Editing a minibinder against a Magnetococcales 3'-5' exonuclease

The target is a 3'-5' exonuclease from a Magnetococcales bacterium.

Target sequence: MARVGPEGSEPGRGRREGSGGEGNSPSAVGGEGLSLPAEYAAKLSKDEINRLPIRRWEGPVQVIEDEAGMERALRELVRERILGFDTETKPVFKKGVTHPPALVQLATASTVYLFRLGHLTDHSGLSCLLEDAGVLKVGVGLGEDAKRLRDVFSFEINGMVDLGEAACRVGLASRGLRSLAATFFRCRISKRAQCSNWESRELKPFQITYAATDAWISRELFLFMQGLGLFDPDPLVGGRCAS

Starting binder: MSEEYTLVFEELGPTQKAKVIIEDPEENDYYLMFRLEDGTIIVIPFPNRPPTEEEVRKIVRKYLKEHLASQ

Predicted complex (target, then binder):
């Protein structure tokens, strides 16, 4: 039986079941009861964004191409509560051709891990980490990423937090990763490697930095937006997910 | 431009070495790259300057040492 509502213990007050947020991931707070500081409310133009300083991940990146490296990386990653998440796929230039996801990026506070899916034959450890709802995967456009990973690799991804959906719920006009970085951090994230060949035998440094940066900034944005009160402050409180 | 050389860390064991690549694919964008025995590639950016040899040796030694300890 669904949770019983109050028995009119407080007349004239708003009801407690105001939103349908359910327990897949922290739900963004709607505009009611939260007001963004004015400095974040204005939409930036493309020209304004293009004048912002570039930021990129400047820490270590580990590119995982073998099962032994994956096993070592996963021993560290399973201890995390929040991972920045992104994927990369070789672009399609010919009608009727599709490519599998080539890369999964997982960012911690200190390291970004890039898993080259086509170079790994046993994905079970990575799949288990992605399936663990106790480890949040945060990023933008996660539904599309999850669908492609499910369709090709049978990965089930739980614990997803989509920053774009959260931005939508608080009334921000622009919801893409680059727009969010400009809005909250007053920085620009390069698109330089977006359409590069992610299936290349060796990834170039600019590809590695690009892929790592997207995952890293997603994690940073989540933490910042969480500090502004845009997410449930304690996703481990099971009873709160029901509310 | 890239530089490629091998560092040997005899204090960590007789086979402990790493091929190191310092890449400068763009003006003032430098990257230290090397591979661990498990195939993992370590990439560390150095914005606006190349790393010094001392920095490279310290970083590579750290990763080799941690990798050995994890076995």
């Amino acid at each position: 039986m669904a949770r019983v509502g109050p028995e009119g213990s407080e007349p004239g007050r708003g009801r407690r079941e105001g939103s349908g947020g359910e327990g897949n991931s922290p739900s963004a707070v709607g505009g009611e009861g939260l007001s963004l500081p004015a400095e974040y409310a204005a939409k930036l133009s493309k020209d304004e964004i293009n004048r912002l300083p570039i930021r990129r991940w400047e820490g270590p990146v580990q590119v995982i191409e073998d099962e032994a490296g994956m096993e070592r990386a996963l021993r560290e990653l399973v201890r995390e509560r929040i991972l920045g998440f992104d994927t990369e796929t070789k672009p399609v230039f010919k009608k009727g051709v599709t490519h599998p996801p080539a890369l999964v990026q997982l960012a911690t506070a200190s390291t970004v891990y890039l898993f080259r899916l086509g170079h790994l034959t046993d994905h079970s450890g990575l799949s288990c980490l992605l399936e663990d709802a106790g480890v949040l995967k945060v990023g933008v456009g996660l539904g599309e990423d999850a669908k492609r990973l499910r369709d090709v690799f049978s990965f089930e991804i739980n614990g997803m937090v989509d920053l774009g959906e959260a931005a939508c719920r608080v009334g921000l006009a622009s919801r893409g990763l680059r727009s969010l970085a400009a809005t909250f951090f007053r920085c620009r994230i390069s698109k330089r490697a977006q359409c590069s060949n992610w299936e290349s035998r060796e990834l170039k440094p600019f590809q590695i930095t690009y892929a790592a940066t997207d995952a890293w900034i997603s994690r940073e944005l989540f933490l910042f937006m969480q500090g502004l009160g845009l997410f449930d402050p304690d996703p481990l409180v099971g009873g709160r997910c029901a509310s | 431009m890239s530089e490629e050389y091998t560092l040997v860390f005899e204090e960590l064991g007789p086979t402990q070495k790493a091929k190191v690549i310092i890449e400068d694919p763009e003006e003032n964008d430098y990257y230290l790259m090397f591979r661990l025995e498990d195939g993992t590639i370590i990439v560390i950016p150095f914005p606006n300057r190349p790393p010094t040899e001392e920095e490279v040796r310290k970083i590579v030694r750290k990763y080799l040492k941690e990798h050995l300890a994890s076995q």

All structures and binding effects described here were computed, and experiments would be needed to confirm them.

1. The first variant changed the binder by S2I, Y63H and L68A. Tyr63 had grazed target Pro60 and Gln62, while Ser2 and Leu68 had no steady target contact. The predicted effect was strongly negative, so the starting design remained the reference. His63 only brushed target Glu58, and the binder shifted, losing among other contacts the salt bridge from its Arg35 to target Glu65. The edits may have disturbed the fold that presents the interface.

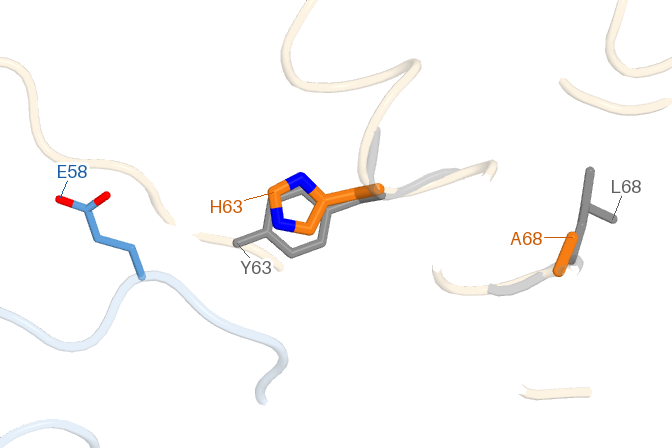
Y63H and L68A with target Glu58, the old binder overlaid on the new pose (old side chains gray, new ones orange, target residues blue). Only one of the repeated predictions is pictured each time, with dashes for its possible hydrogen bonds; the text goes by what most predictions agree on, which may be fewer bonds.

2. Next came Y30F, I41L and H67Y. Binder Ile41 had lain against target Val63 and shared a backbone hydrogen bond with it, His67 had skimmed target Arg72, and Tyr30 had no steady partner. This variant was predicted to bind more tightly and became the reference. Leu41 preserved the Val63 contacts, while binder Tyr67 and Ser70 settled against Arg72. An aromatic ring can stack on arginine, which may explain the gain, although no edit was tested alone.

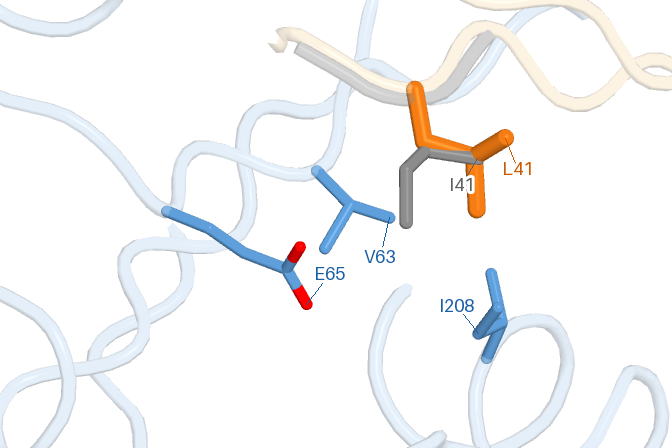
I41L with target Val63, Glu65 and Ile208.

3. D29N, I44V and Y63F altered the binder's salt bridge to target Arg56, its packing against Pro60 and its light contact with Pro60 and Gln62, respectively. The combination was predicted to be harmless but no better, and was not kept. Asn29 hydrogen-bonded to Arg56, Val44 still met Pro60, and Phe63 rested on Pro60 and Gln62. These conservative replacements apparently did similar jobs.

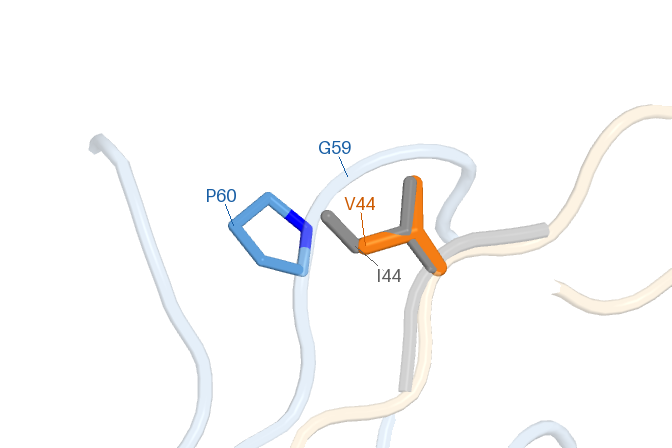
I44V with target Gly59 and Pro60.

4. E3I and D24N replaced binder residues that had no steady target contact. The pair was predicted to be helpful and was carried into the new reference. Neither new residue engaged the target, so the contacts do not explain the gain. Removing negative charge, or placing strand-favoring isoleucine in a strand, may have contributed.

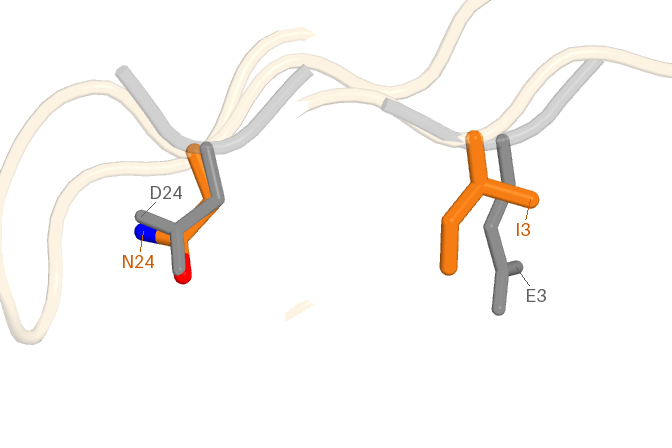
E3I and D24N, with no target residue near enough to draw.

5. R35E and I44W changed the binder arginine paired with target Glu65 and the isoleucine lying on target Pro60. They were predicted to destabilize the complex, and the reference stood. Trp44 still reached Pro60, but Glu35 found no steady partner. Replacing a complementary charge with a like charge was a plausible cause, though the bulky tryptophan could also have mattered.

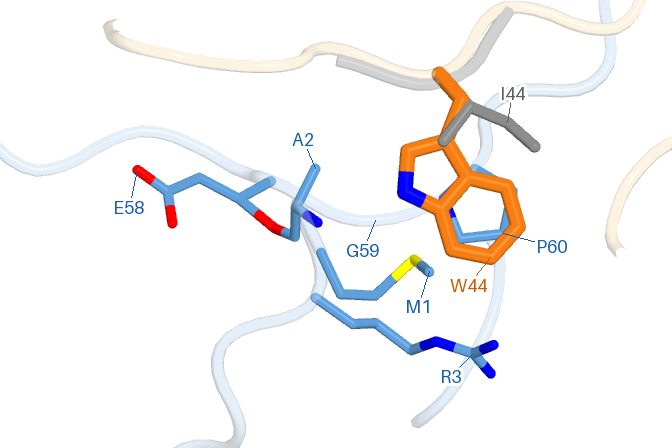
I44W with target residues including Glu58, Gly59 and Pro60.

6. This variant combined Y31V, L36A and Y63F. Binder Tyr31 had hydrogen-bonded to target Arg56 and Thr209 while resting on Pro205. Leu36 had brushed target Arg72, and Tyr63 had brushed Pro60 and Gln62. Much weaker binding was predicted, and the edits were dropped. Val31 retained only Pro205, and Ala36 had no steady contact. Since Y63F had been tolerated in variant 3, suspicion fell on the smaller side chains at 31 and 36.

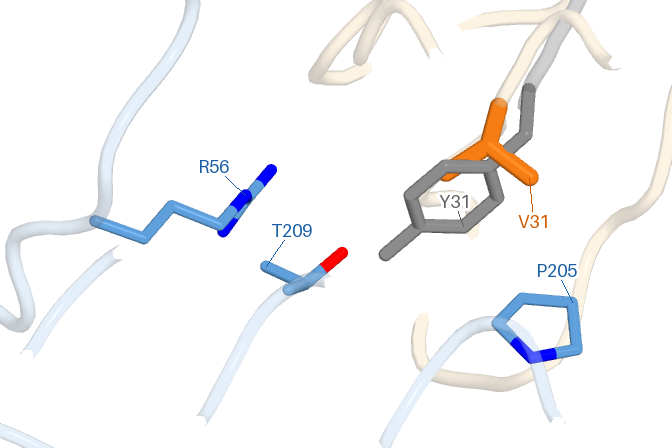
Y31V with target Arg56, Pro205 and Thr209.

7. R35V, L41M and I44E replaced the binder's partners for target Glu65, Val63 and Pro60, respectively. The set was predicted to be very harmful and was discarded. Met41 and Glu44 kept their predecessors' contacts, but Val35 could not form the salt bridge. That loss, perhaps compounded by a charge against nonpolar Pro60, offered a likely explanation.

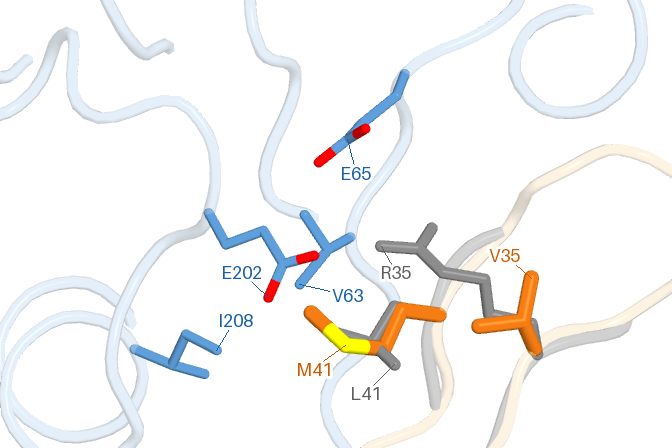
L41M and R35V with target Val63, Glu65, Glu202 and Ile208.

8. Y31M and L41V exchanged the binder tyrosine spanning target Arg56, Pro205 and Thr209, and the leucine beside target Val63. The predicted effect was negative, leaving the reference unchanged. Met31 reached Pro205 without the hydrogen bonds, and Val41 retained the Val63 contacts. A flexible chain may have covered Pro205 less well than a ring, or valine may have filled less space.

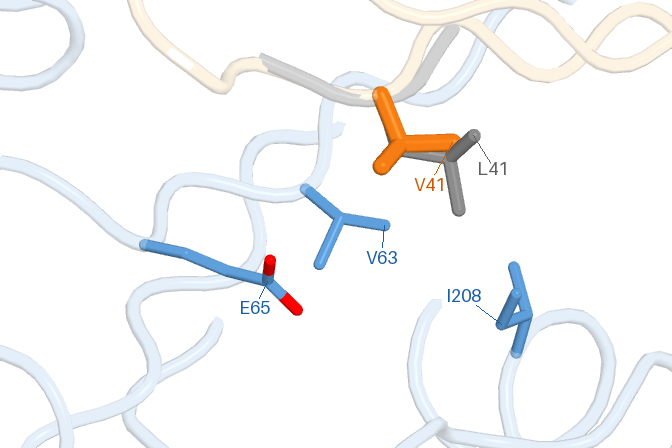
L41V with target Val63, Glu65 and Ile208.

9. Y31N and R35E again changed the binder residues that met target Arg56, Pro205 and Thr209, and target Glu65. This variant was predicted to bind far more weakly and was set aside. Asn31 scarcely reached Pro205, and Glu35 had no steady contact. The drop exceeded that of variant 5, which shared R35E, suggesting an added cost from a small polar residue at 31.

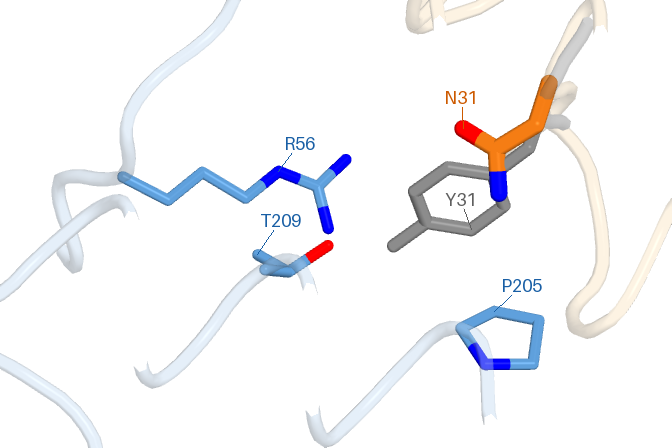
Y31N with target Arg56, Pro205 and Thr209.

10. Y31F removed the binder hydroxyl from the tyrosine bonded to target Arg56 and Thr209, and S70T replaced the serine against target Arg72. Predicted binding was essentially unchanged, and the reference stayed. Phe31 lost the hydrogen bonds but remained on Pro205, while Thr70 grazed target Arg72 and Arg75. The ring's packing therefore seemed more important than its hydroxyl.

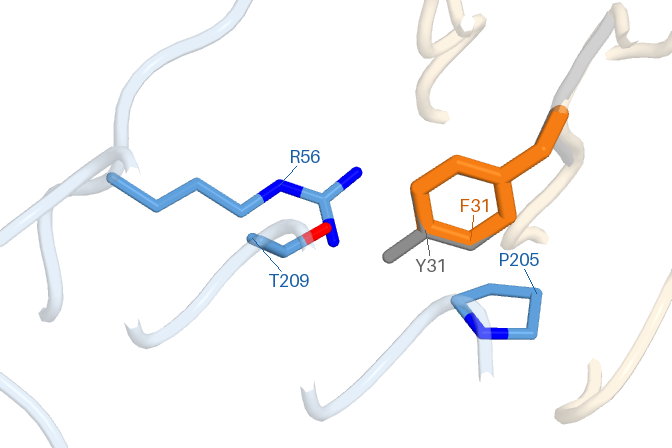
Y31F with target Arg56, Pro205 and Thr209.

11. R35Y and L41Y put tyrosines in place of the binder's partners for target Glu65 and Val63. The pair was predicted to be harmful and was not adopted. Tyr41 maintained the Val63 contacts, but Tyr35 only skimmed Glu65. A neutral ring was probably a poor substitute for the positive charge.

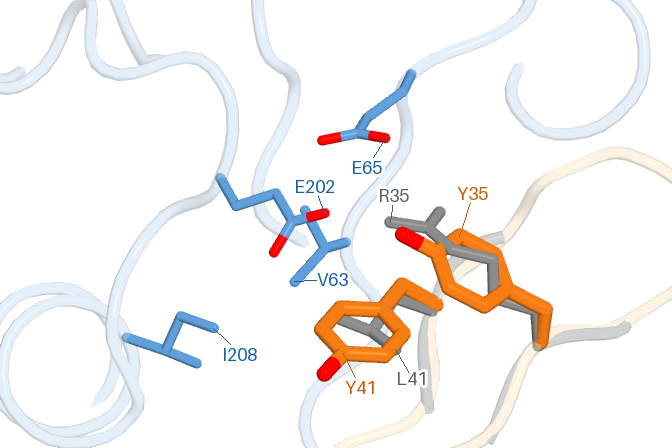
L41Y and R35Y with target Val63, Glu65, Glu202 and Ile208.

12. Y31W, P45E and Y63F followed. Binder Tyr31 had met target Arg56, Pro205 and Thr209, Pro45 had rested on Glu58, and Tyr63 had grazed Pro60 and Gln62. The variant was predicted to bind more weakly and was dropped. Yet Trp31 held Pro205 and Thr209 and added target Phe206, Glu45 formed a salt bridge with Arg56, and Phe63 lay on Pro60. These contacts do not explain the decline, which might reflect tryptophan's bulk or the loss of proline's rigidity.

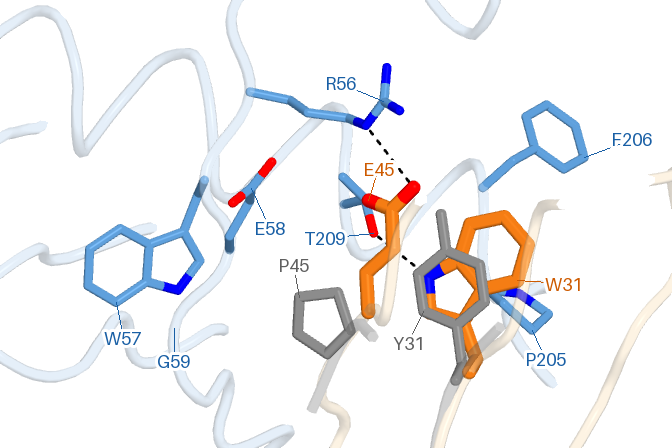
P45E and Y31W with target residues including Arg56, Glu58, Pro205 and Phe206.

13. V43T accompanied Y63F. Binder Val43 had touched target Ile208 and made a backbone hydrogen bond with Val61, while Tyr63 had brushed Pro60 and Gln62. The predicted effect was neutral, so the reference was retained. Thr43 preserved the valine's contacts, probably because it has nearly the same branched shape, and Phe63 leaned on Pro60.

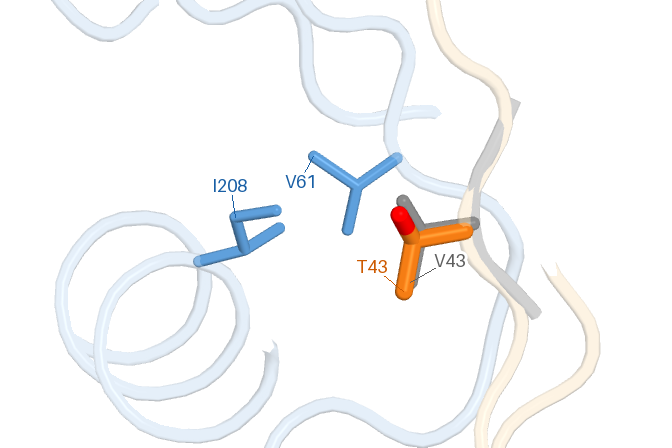
V43T with target Val61 and Ile208.

14. R35V, G39E and L41N changed the binder's partners for target Glu65 and Val63, along with a glycine lightly touching Val63, Glu65 and Asp66. They were predicted to destabilize the complex severely and were rejected. Val35 and Glu39 had no steady contacts, although Asn41 stayed on Val63. Removing a positive charge and adding a negative one near this acidic patch was probably costly.

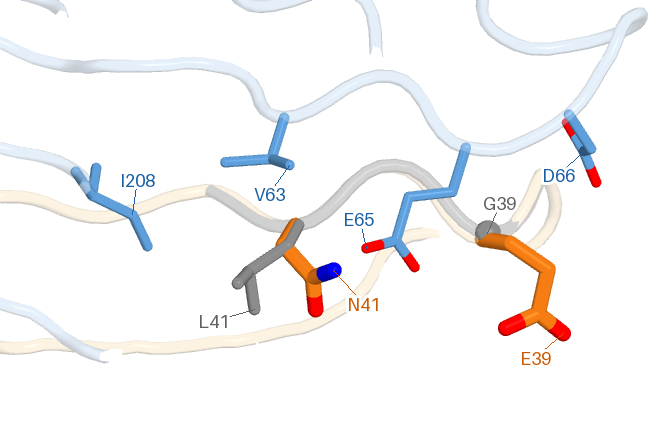
L41N and G39E with target Val63, Glu65, Asp66 and Ile208.

15. This variant carried Y31H, L36F and I42A. Binder Tyr31 had engaged target Arg56, Pro205 and Thr209, Leu36 had skimmed Arg72, and Ile42 had lain against Gln62. The predicted effect was strongly negative, and the reference held. His31 kept Pro205 and Thr209, Phe36 grazed Gln62 and Arg72, and Ala42 only brushed target Val61. Lost packing at 42 was one plausible cause, though the other edits could have shared the cost.

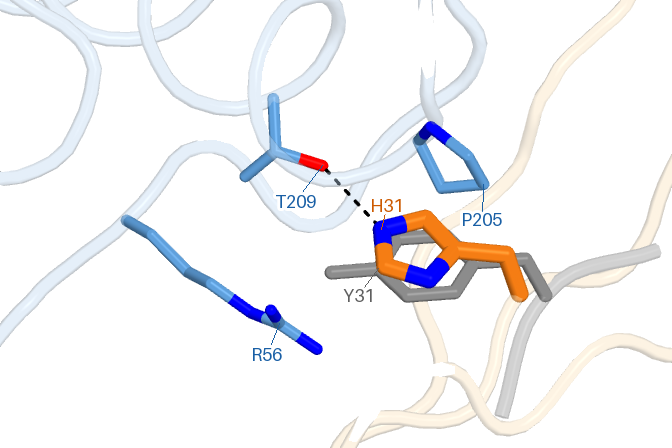
Y31H with target Arg56, Pro205 and Thr209.

16. E26L, D38E and L41A came next. Binder Glu26 and Asp38 had formed salt bridges with target Arg192 and Arg72, respectively. Asp38 had also touched Ala68 and Gly69, and Leu41 had lain on Val63. The set was predicted to be harmful and was not kept. Both salt bridges disappeared, and Ala41 retained only its backbone bond. Glutamate's extra length apparently did not suit position 38, though any of these losses could have mattered.

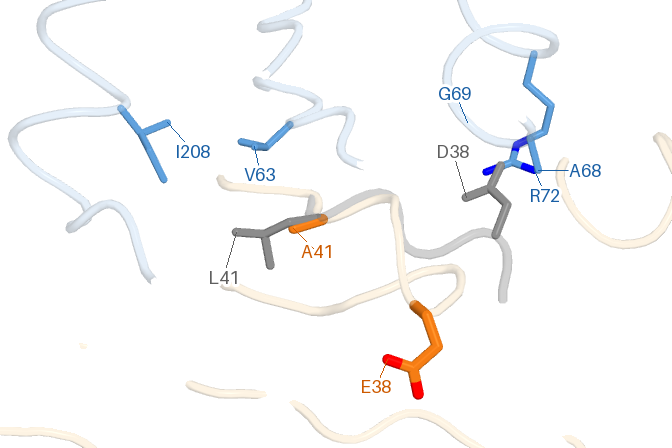
L41A and D38E with target Val63, Ala68, Gly69, Arg72 and Ile208.

The best design overall was variant 4, which carried E3I, D24N, Y30F, I41L and H67Y and was predicted to bind more tightly than the starting binder.

Final binder: MSIEYTLVFEELGPTQKAKVIIENPEENDFYLMFRLEDGTLIVIPFPNRPPTEEEVRKIVRKYLKEYLASQ

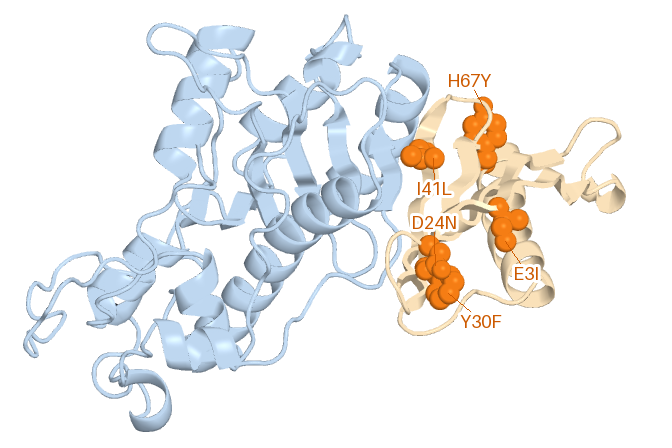
The final complex, with the target pale blue, the binder pale orange and side chains that differ from the start as orange spheres.

The predictions favored a binder strand spanning positions 40 to 45, with its backbone bonded to target Val61 and Val63. They favored leucine at 41, isoleucine at 42, valine or threonine at 43, isoleucine or valine at 44, and proline at 45. Tyrosine or phenylalanine suited binder position 31 against target Pro205, and Tyr67 fitted beside target Arg72. Around this core, the preferred charges paired binder Arg35 with target Glu65, Asp38 with Arg72, and Glu26 with Arg192, while aspartate or asparagine at 29 served target Arg56.

Every variant that replaced Arg35 was predicted to bind more weakly. The predictions also argued against losing the ring at 31, trimming 41 or 42 to alanine, and adding negative charge near target Glu65 and Asp66. Because edits always came in groups, these preferences for individual positions remain inferences.